# Following mutations at an antibody interface with ATP synthase subunit epsilon

The target was ATP synthase F1 subunit epsilon from unclassified Candidatus Pelagibacterales: MSDLFNFSVVTPEQTYLDGEASMVVVPGIEGDIGFLANHANIITSLRPGTIVVTSDKDTNSFNVEKGFVKFSENKLLVVAEGIVSE

The starting antibody Fv (each chain numbered sequentially, with heavy residues prefixed H:, light residues L: and target residues unprefixed) was: VH: QVQLVQSGAEVKKPGASVKVSCKASGYISNFYVNNWVRQATGQGLEWMGGMLPVIGEFGYAQKFQGRVTMTTNTAISTAYMELSSLRSEDTAVYYCVRSPPDGFPSGSPDWNDPWGQGTLVTVSS VL: QSVLTQPPSASGTPGQRVTISCSGSSSSKSRSYISWYQQLPGTAPKLLIYSNDERPSGVPDRFSGSKSGTSASLAIGGLQSEDEADYYCAAQDYINLVLMVFGGGTRLTVL

Computed backbone of the complex, before any changes:
Amino acid sequence: MSDLFNFSVVTPEQTYLDGEASMVVVPGIEGDIGFLANHANIITSLRPGTIVVTSDKDTNSFNVEKGFVKFSENKLLVVAEGIVSE
Amino acid sequence: QVQLVQSGAEVKKPGASVKVSCKASGYISNFYVNNWVRQATGQGLEWMGGMLPVIGEFGYAQKFQGRVTMTTNTAISTAYMELSSLRSEDTAVYYCVRSPPDGFPSGSPDWNDPWGQGTLVTVSS
Amino acid sequence: QSVLTQPPSASGTPGQRVTISCSGSSSSKSRSYISWYQQLPGTAPKLLIYSNDERPSGVPDRFSGSKSGTSASLAIGGLQSEDEADYYCAAQDYINLVLMVFGGGTRLTVL
Repeated sequence: MSDLFNFSVVTPEQTYLDGEASMVVVPGIEGDIGFLANHANIITSLRPGTIVVTSDKDTNSFNVEKGFVKFSENKLLVVAEGIVSE
Repeated sequence: QVQLVQSGAEVKKPGASVKVSCKASGYISNFYVNNWVRQATGQGLEWMGGMLPVIGEFGYAQKFQGRVTMTTNTAISTAYMELSSLRSEDTAVYYCVRSPPDGFPSGSPDWNDPWGQGTLVTVSS
Repeated sequence: QSVLTQPPSASGTPGQRVTISCSGSSSSKSRSYISWYQQLPGTAPKLLIYSNDERPSGVPDRFSGSKSGTSASLAIGGLQSEDEADYYCAAQDYINLVLMVFGGGTRLTVL
């Protein structure tokens, strides 16, 4: 059984990513936060930095300039600005 | 230029409720907080609460907890603030304002945190 | 629960530079962004500065903002009679994205 959660990244202009992940690491304003399936509810701001997304065996990353995240109901929503692929 | 247009002035008796509306003249992204701010005559600005549509989060200033409800009707681009159990010290001008959440710039070069024109609510016997 | 403290009044003469301070609580929300609003008599407030030091389109460059730690400042250079207004700083709690606070406001008089 895979431990997956829904993962979306939106910007003011569009949906940047929408899918599932096994792990997402974000640059939270108080330090990096790693999300796994069924993570506790949290809303917090991001500092400029790298978001690392793991899905199955694939790992992708991208940079954000600003944003915030909400984890709730086994879903991670990243709301971001200034996205640049690594 | 998006404009916010609020409902007209209201006169209420103590103990009543008031519901103020705020309609946007055009599209405003769900990334912008719907804020409500009031100002009694000769006083400063007082934040009452806000709602961030993109994530469905809202918060009320502790002073208004239990008396205020903020809702939206996205089909008609309108936000509402309802304040119950009114008393004379609730006499104020009530504003809606759209602002970006912390950590965001205003989004575009033309964004200027639009404010509604204000709604005077007078609470008197 | 953040508190933003502003001087209740400030004054200057035309052509001068005036600075209005905005101080946060000692629990330090140093990563919070400060906005500044101008309120002319009988009107709704208008945004002057966002993200500590950025100006929206249409705001003259003689208005500038800065922030260091829990202290922020609005500077108005080349003071003009139409700058006579109330000025408010504002911040959001960086942990609770919808919780916002205003400073008490500063009444600027142009002599």

All structures and binding effects described here were predicted by computation, and none was measured.

## Design 1

The mutations were F to G at position H:31, E to Q at H:57 and Y to N at L:94. H:F31 had rested against V10, T11, P12 and V79, while H:E57 touched I43 and formed a salt bridge with K70. L:Y94 had contacted I29 and hydrogen-bonded to E30 and S45.

Computed binding went down sharply, leaving the starting design as the running best. No reliable pose emerged. Removing two aromatic rings and a charge pair together probably stripped away too much of the interface.

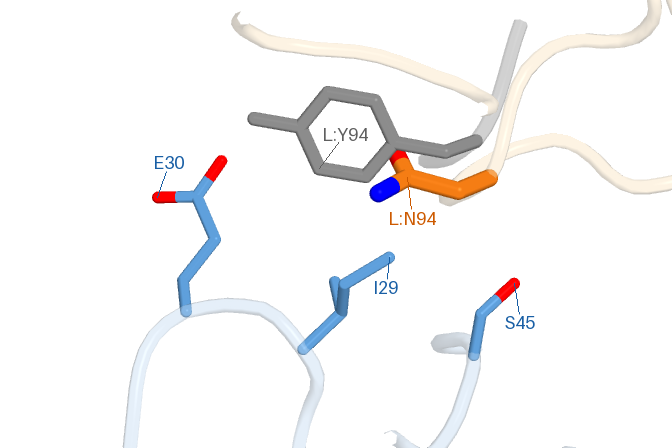
Y to N at L:94 is overlaid on the earlier pose near I29, E30 and S45, with the old side chain gray, the new one orange and target residues blue. Only one of the repeated predictions is pictured each time, with dashes for its possible hydrogen bonds; a bond that most other predictions lack is treated as absent in the text.

## Design 2

This design combined F to L at position H:31, I to R at H:55 and Y to F at L:94. H:F31 had covered the P12 patch, and L:Y94 lay beside I29 and E30. H:I55 had touched I43, F68 and K70, with a backbone hydrogen bond to K70.

It ranked far lower than the running best, and the model could not place it confidently. Arginine may have been a poor match for nonpolar neighbors and the positive K70, though its effect was not isolated.

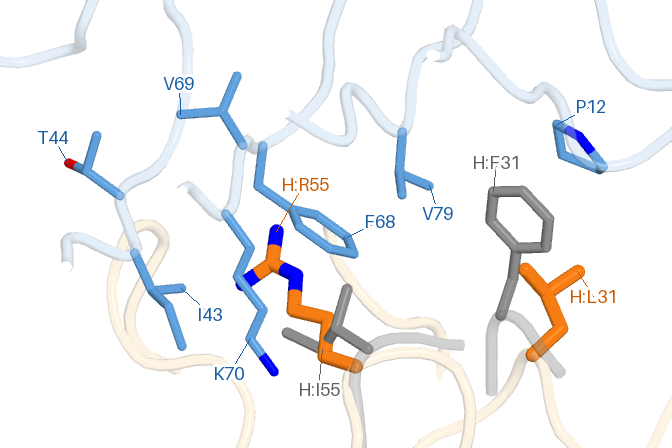
I to R at H:55 and F to L at H:31 are overlaid on the earlier pose near P12, I43, F68 and K70.

## Design 3

Next came P to T at position H:101, I to Y at L:95 and L to I at L:97. H:P101 had leaned on F68, L:I95 had only grazed E30 and I43, and L:L97 had contacted I43 and F68.

Computed binding went up greatly, and all three mutations entered the running best. L:Y95 hydrogen-bonded to E30 and touched T44, while H:T101 and L:I97 kept their predecessors' partners. L:R31 gained a salt bridge with E30, although L:Y94 lost its hydrogen bond there. The new tyrosine's reach and hydroxyl plausibly suited this polar patch, but the gain belonged to the trio.

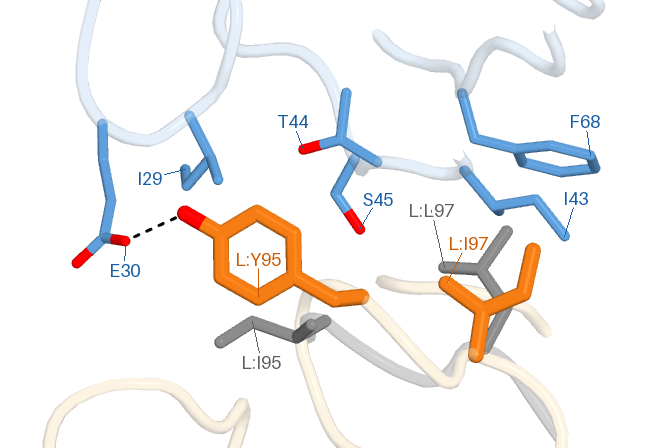
L to I at L:97 and I to Y at L:95 appear with E30, I43, T44 and F68.

## Design 4

The mutations were F to W at position H:104, P to A at H:105 and I to M at L:97. H:F104 had nestled among P12, K66, F68, V79, A80 and E81. H:P105 had touched P12, and L:I97 had met I43 and F68.

The set was predicted to impair binding severely and was dropped. The antibody shifted, leaving H:W104 and H:A105 without lasting contacts, although L:M97 gained a backbone hydrogen bond with I43. Tryptophan may have been too bulky for the phenylalanine's site.

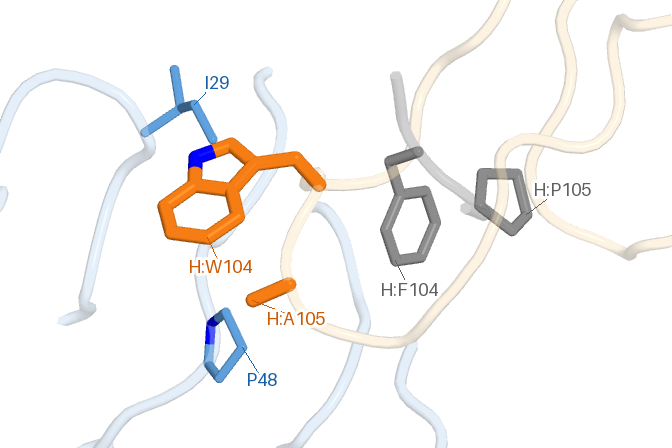
F to W at H:104 and P to A at H:105 appear near I29 and P48, with the earlier binder superimposed.

## Design 5

Three heavy-chain mutations followed: I to V at position H:55, G to Y at H:103 and P to Y at H:105. H:I55 had lain against I43, F68 and K70, H:G103 had brushed K66 and E81, and H:P105 had contacted P12.

By the model, this antibody was far less likely to bind than the running best, and its placement was uncertain. Glycine and proline strongly influence backbone shape, so replacing both with tyrosines may have distorted CDR-H3, the third heavy-chain binding loop.

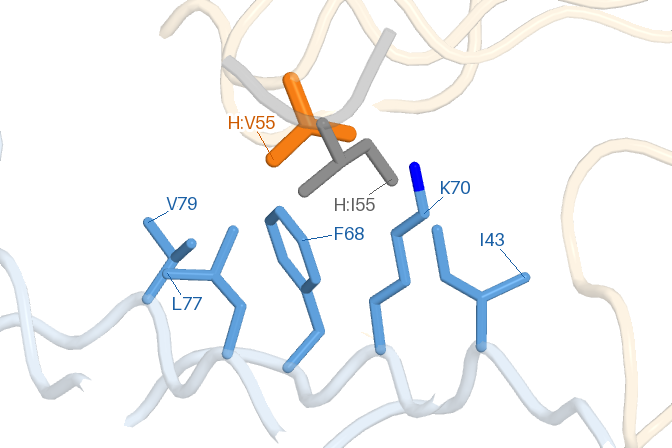
I to V at H:55 is shown with I43, F68 and K70.

## Design 6

This design carried L to Q at position H:52, S to N at H:106 and Y to K at L:94. H:L52 had touched F68, and H:S106 had hydrogen-bonded to E81. L:Y94 had contacted I29 and E30 and made backbone hydrogen bonds with S45.

Computed binding fell steeply, so the running best stood. In a shifted pose, H:Q52 still met F68, H:N106 had no stable partner, and L:K94 formed a salt bridge with E30. That bridge did not rescue the combination, perhaps because polar glutamine made a poorer cover for F68.

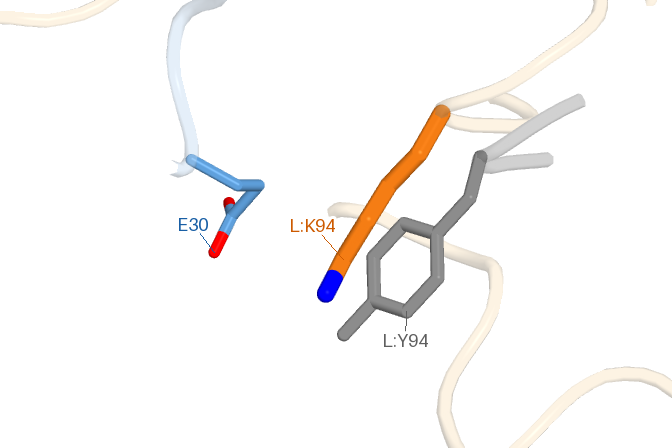
Y to K at L:94 appears beside E30, with the earlier binder superimposed.

## Design 7

The mutations were V to L at position H:54, F to D at H:104 and S to D at H:106. H:V54 had touched F68 and V79, H:F104 had occupied the patch around P12, F68 and V79, and H:S106 had hydrogen-bonded to E81.

The design ranked higher and became the running best, carrying all three forward. The pose moved: H:L54 met P12 and F68, H:D104 lay against P48, and H:D106 made no consistent contact. H:F31 spread onto K66, G67 and F68, possibly compensating for the departed ring. Backbone hydrogen bonds now ran along the target from I43 to L46, suggesting a benefit from the overall rearrangement.

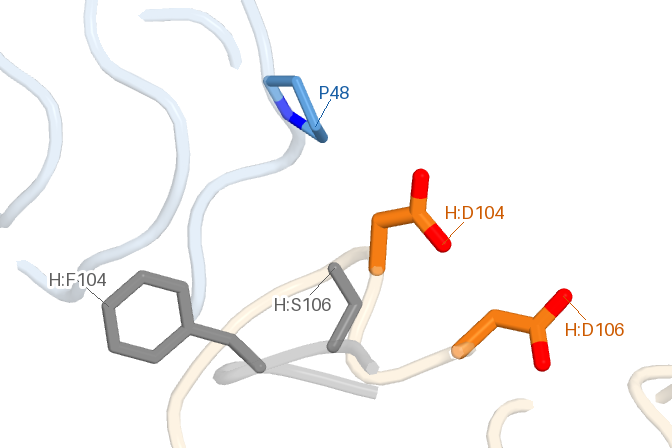
F to D at H:104 and S to D at H:106 appear with P48, with the earlier binder superimposed.

## Design 8

This design introduced V to I at position H:33, G to L at H:103 and M to T at L:100. Only H:G103 had engaged the target steadily, through a backbone-to-backbone hydrogen bond with L46.

These mutations were expected to hurt binding badly and were not kept. None of the new residues held a contact, and the L46 bond disappeared. Glycine may have allowed a loop shape that leucine disfavored, although indirect effects of the other mutations remained possible.

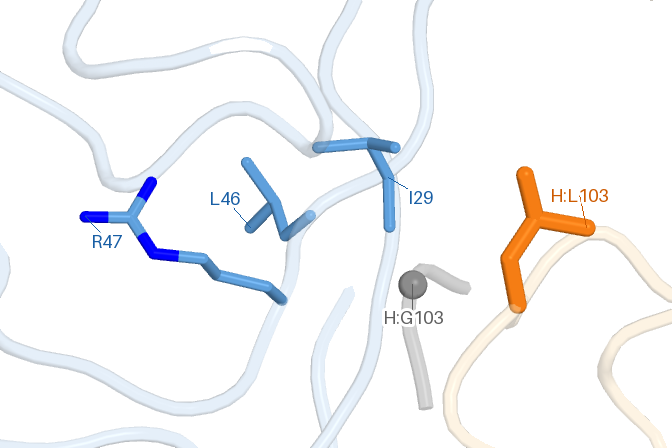
G to L at H:103 is shown with I29, L46 and R47.

## Design 9

Next were I to L at position H:55, Y to D at L:94 and I to K at L:97. H:I55 had touched F68 and K70, and L:Y94 had made a backbone hydrogen bond to T44. L:I97 had rested on I43 and T44, pairing its backbone with that of I43.

The result ranked far below the running best, with no trustworthy pose. Charged lysine beside nonpolar I43 was one plausible cause, since burying a charge costs its favorable interactions with water.

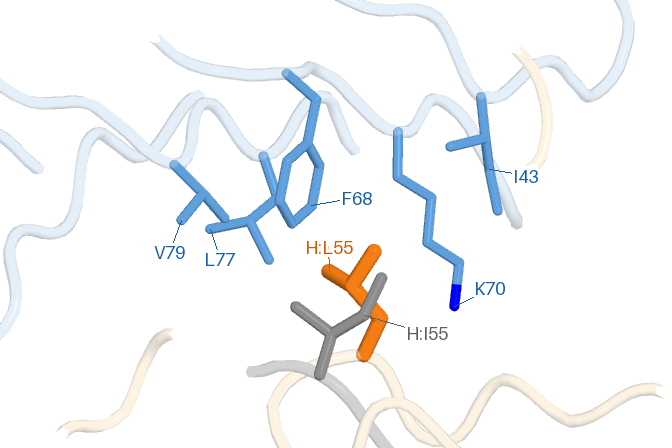
I to L at H:55 appears with I43, F68 and K70.

## Design 10

The mutations were L to F at position H:54, Y to F at L:94 and Y to V at L:95. H:L54 had contacted P12 and F68. L:Y94 and L:Y95 had made backbone hydrogen bonds with T44 and I43 respectively, and L:Y95 also touched I42.

Computed binding dropped far below that of the running best. Yet both hydrogen bonds and the I42 contact survived, L:F94 touched E30, and H:F54 traded F68 for V79. These modest differences did not explain so large a loss.

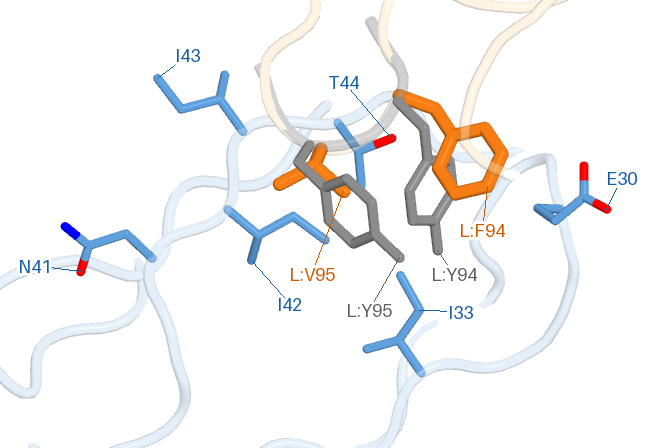
Y to F at L:94 and Y to V at L:95 appear with E30, I42, I43 and T44.

## Design 11

This design joined Y to D at position H:32, G to L at H:103 and I to V at L:34. H:G103 had bonded to the L46 backbone, while the other two lacked regular target partners.

The model judged binding much less likely, and the running best was retained. No new side chain settled against the target. H:T101 lost S45 and F68, and H:D102 lost K66, suggesting a disturbance spreading along CDR-H3.

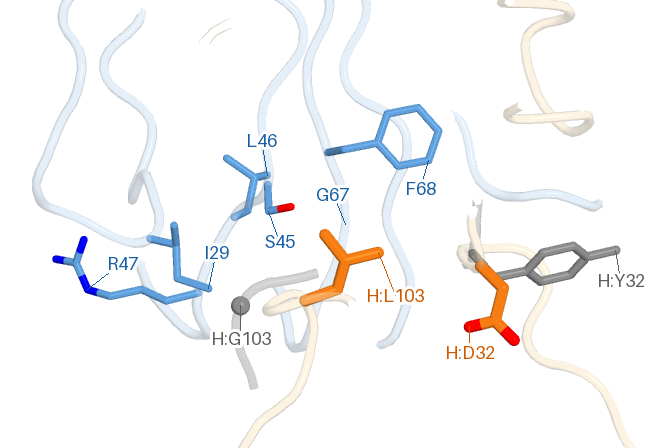
G to L at H:103 and Y to D at H:32 are shown with S45, L46 and F68.

## Design 12

Here the mutations were L to Y at position H:54, P to Y at H:100 and I to P at L:97. H:L54 had touched P12 and F68, H:P100 had no persistent contact, and L:I97 had paired with the I43 backbone.

A large predicted impairment of binding ruled out this set, and no dependable pose was found. Proline lacks a backbone amide hydrogen and restricts chain geometry, so it may have disrupted the pairing with I43.

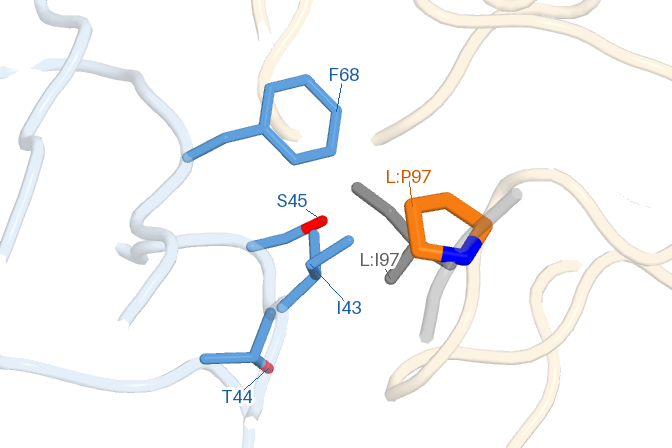
I to P at L:97 appears with I43, T44, S45 and F68.

## Design 13

This design combined E to Y at position H:57, T to I at H:101 and I to F at L:97. H:E57 had touched I43 and formed the K70 salt bridge. H:T101 had engaged S45 and F68, and L:I97 had engaged I43 and T44.

It ranked lower than the running best. H:I101 and L:F97 preserved their backbone hydrogen bonds, and L:F97 also reached F68. H:Y57 touched I43 and K70 but could not supply a negative charge, a loss that may have outweighed the added packing.

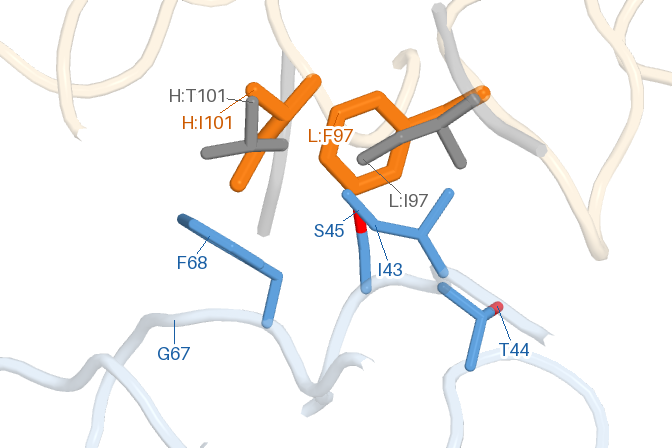
I to F at L:97 and T to I at H:101 are shown with I43, T44, S45 and F68.

## Design 14

The mutations were G to L at position H:103, Q to T at L:92 and Y to R at L:95. H:G103 had bonded to L46, L:Q92 had no stable target contact, and L:Y95 had touched I42 and bonded to the I43 backbone.

Computed binding went down heavily, and the mutations were discarded. L:R95 kept the tyrosine's contacts. H:L103 pressed against I29, S45 and L46 but lacked the backbone hydrogen bond, while H:T101 and H:D102 again lost contacts. Added side-chain packing apparently could not replace the loop's earlier fit.

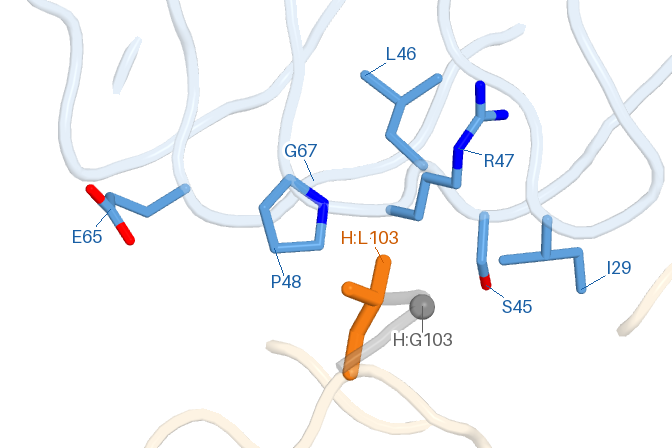
G to L at H:103 appears with I29, S45, L46 and P48.

## Design 15

This design carried N to A at position H:30, L to M at H:52 and E to K at H:57. H:N30 had skimmed P12, H:L52 had rested on F68, and H:E57 had touched I43 and paired with K70.

The combination was expected to hurt binding greatly relative to the running best and gave no convincing pose. Reversing the charge opposite K70 probably turned attraction into repulsion, although that mutation was not tested alone.

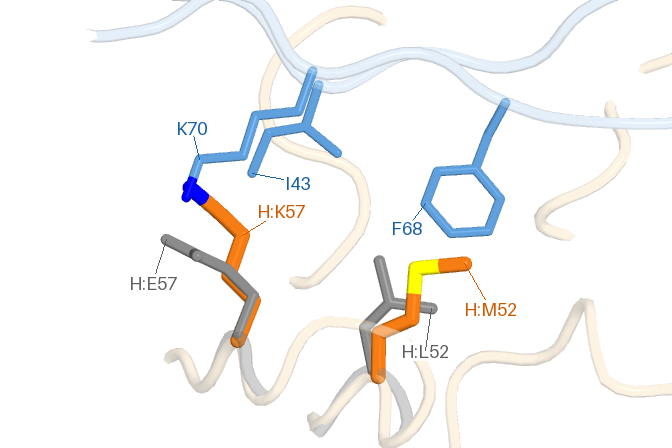
E to K at H:57 and L to M at H:52 are overlaid on the earlier pose near I43, F68 and K70.

## What the predictions favored

Design 7 was the best overall, ranking far higher than the start, with a confidently predicted interface. It carried H:T101, L:Y95 and L:I97 from design 3, plus H:L54, H:D104 and H:D106.

Its sequence was: VH: QVQLVQSGAEVKKPGASVKVSCKASGYISNFYVNNWVRQATGQGLEWMGGMLPLIGEFGYAQKFQGRVTMTTNTAISTAYMELSSLRSEDTAVYYCVRSPTDGDPDGSPDWNDPWGQGTLVTVSS VL: QSVLTQPPSASGTPGQRVTISCSGSSSSKSRSYISWYQQLPGTAPKLLIYSNDERPSGVPDRFSGSKSGTSASLAIGGLQSEDEADYYCAAQDYYNIVLMVFGGGTRLTVL

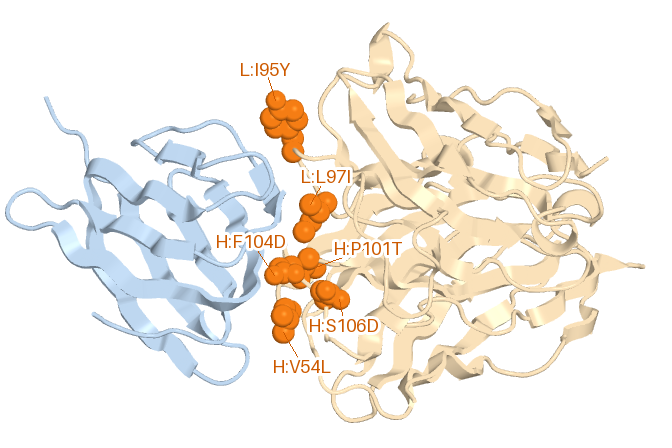
The whole final complex shows the target in pale blue and the binder in pale orange, with side chains that differ from the start as orange spheres.

The predictions favored a nonpolar cover for the target's P12, F68 and V79 patch, supplied by an aromatic ring at H:31 and aliphatic side chains at H:52, H:54 and H:55. Complementary charges flanked it, with acidic H:E57 facing K70 and basic L:R31 and L:K67 facing E30.

They also favored backbone hydrogen bonds along I43 to L46, made with tyrosines at L:94 and L:95, isoleucine at L:97, threonine at H:101 and glycine at H:103. Because mutations always came in groups, each positional preference remained an inference. Within that limit, the predictions argued against bulk at H:103, charge or proline at L:97, and losing the ring at H:31 or the negative charge at H:57.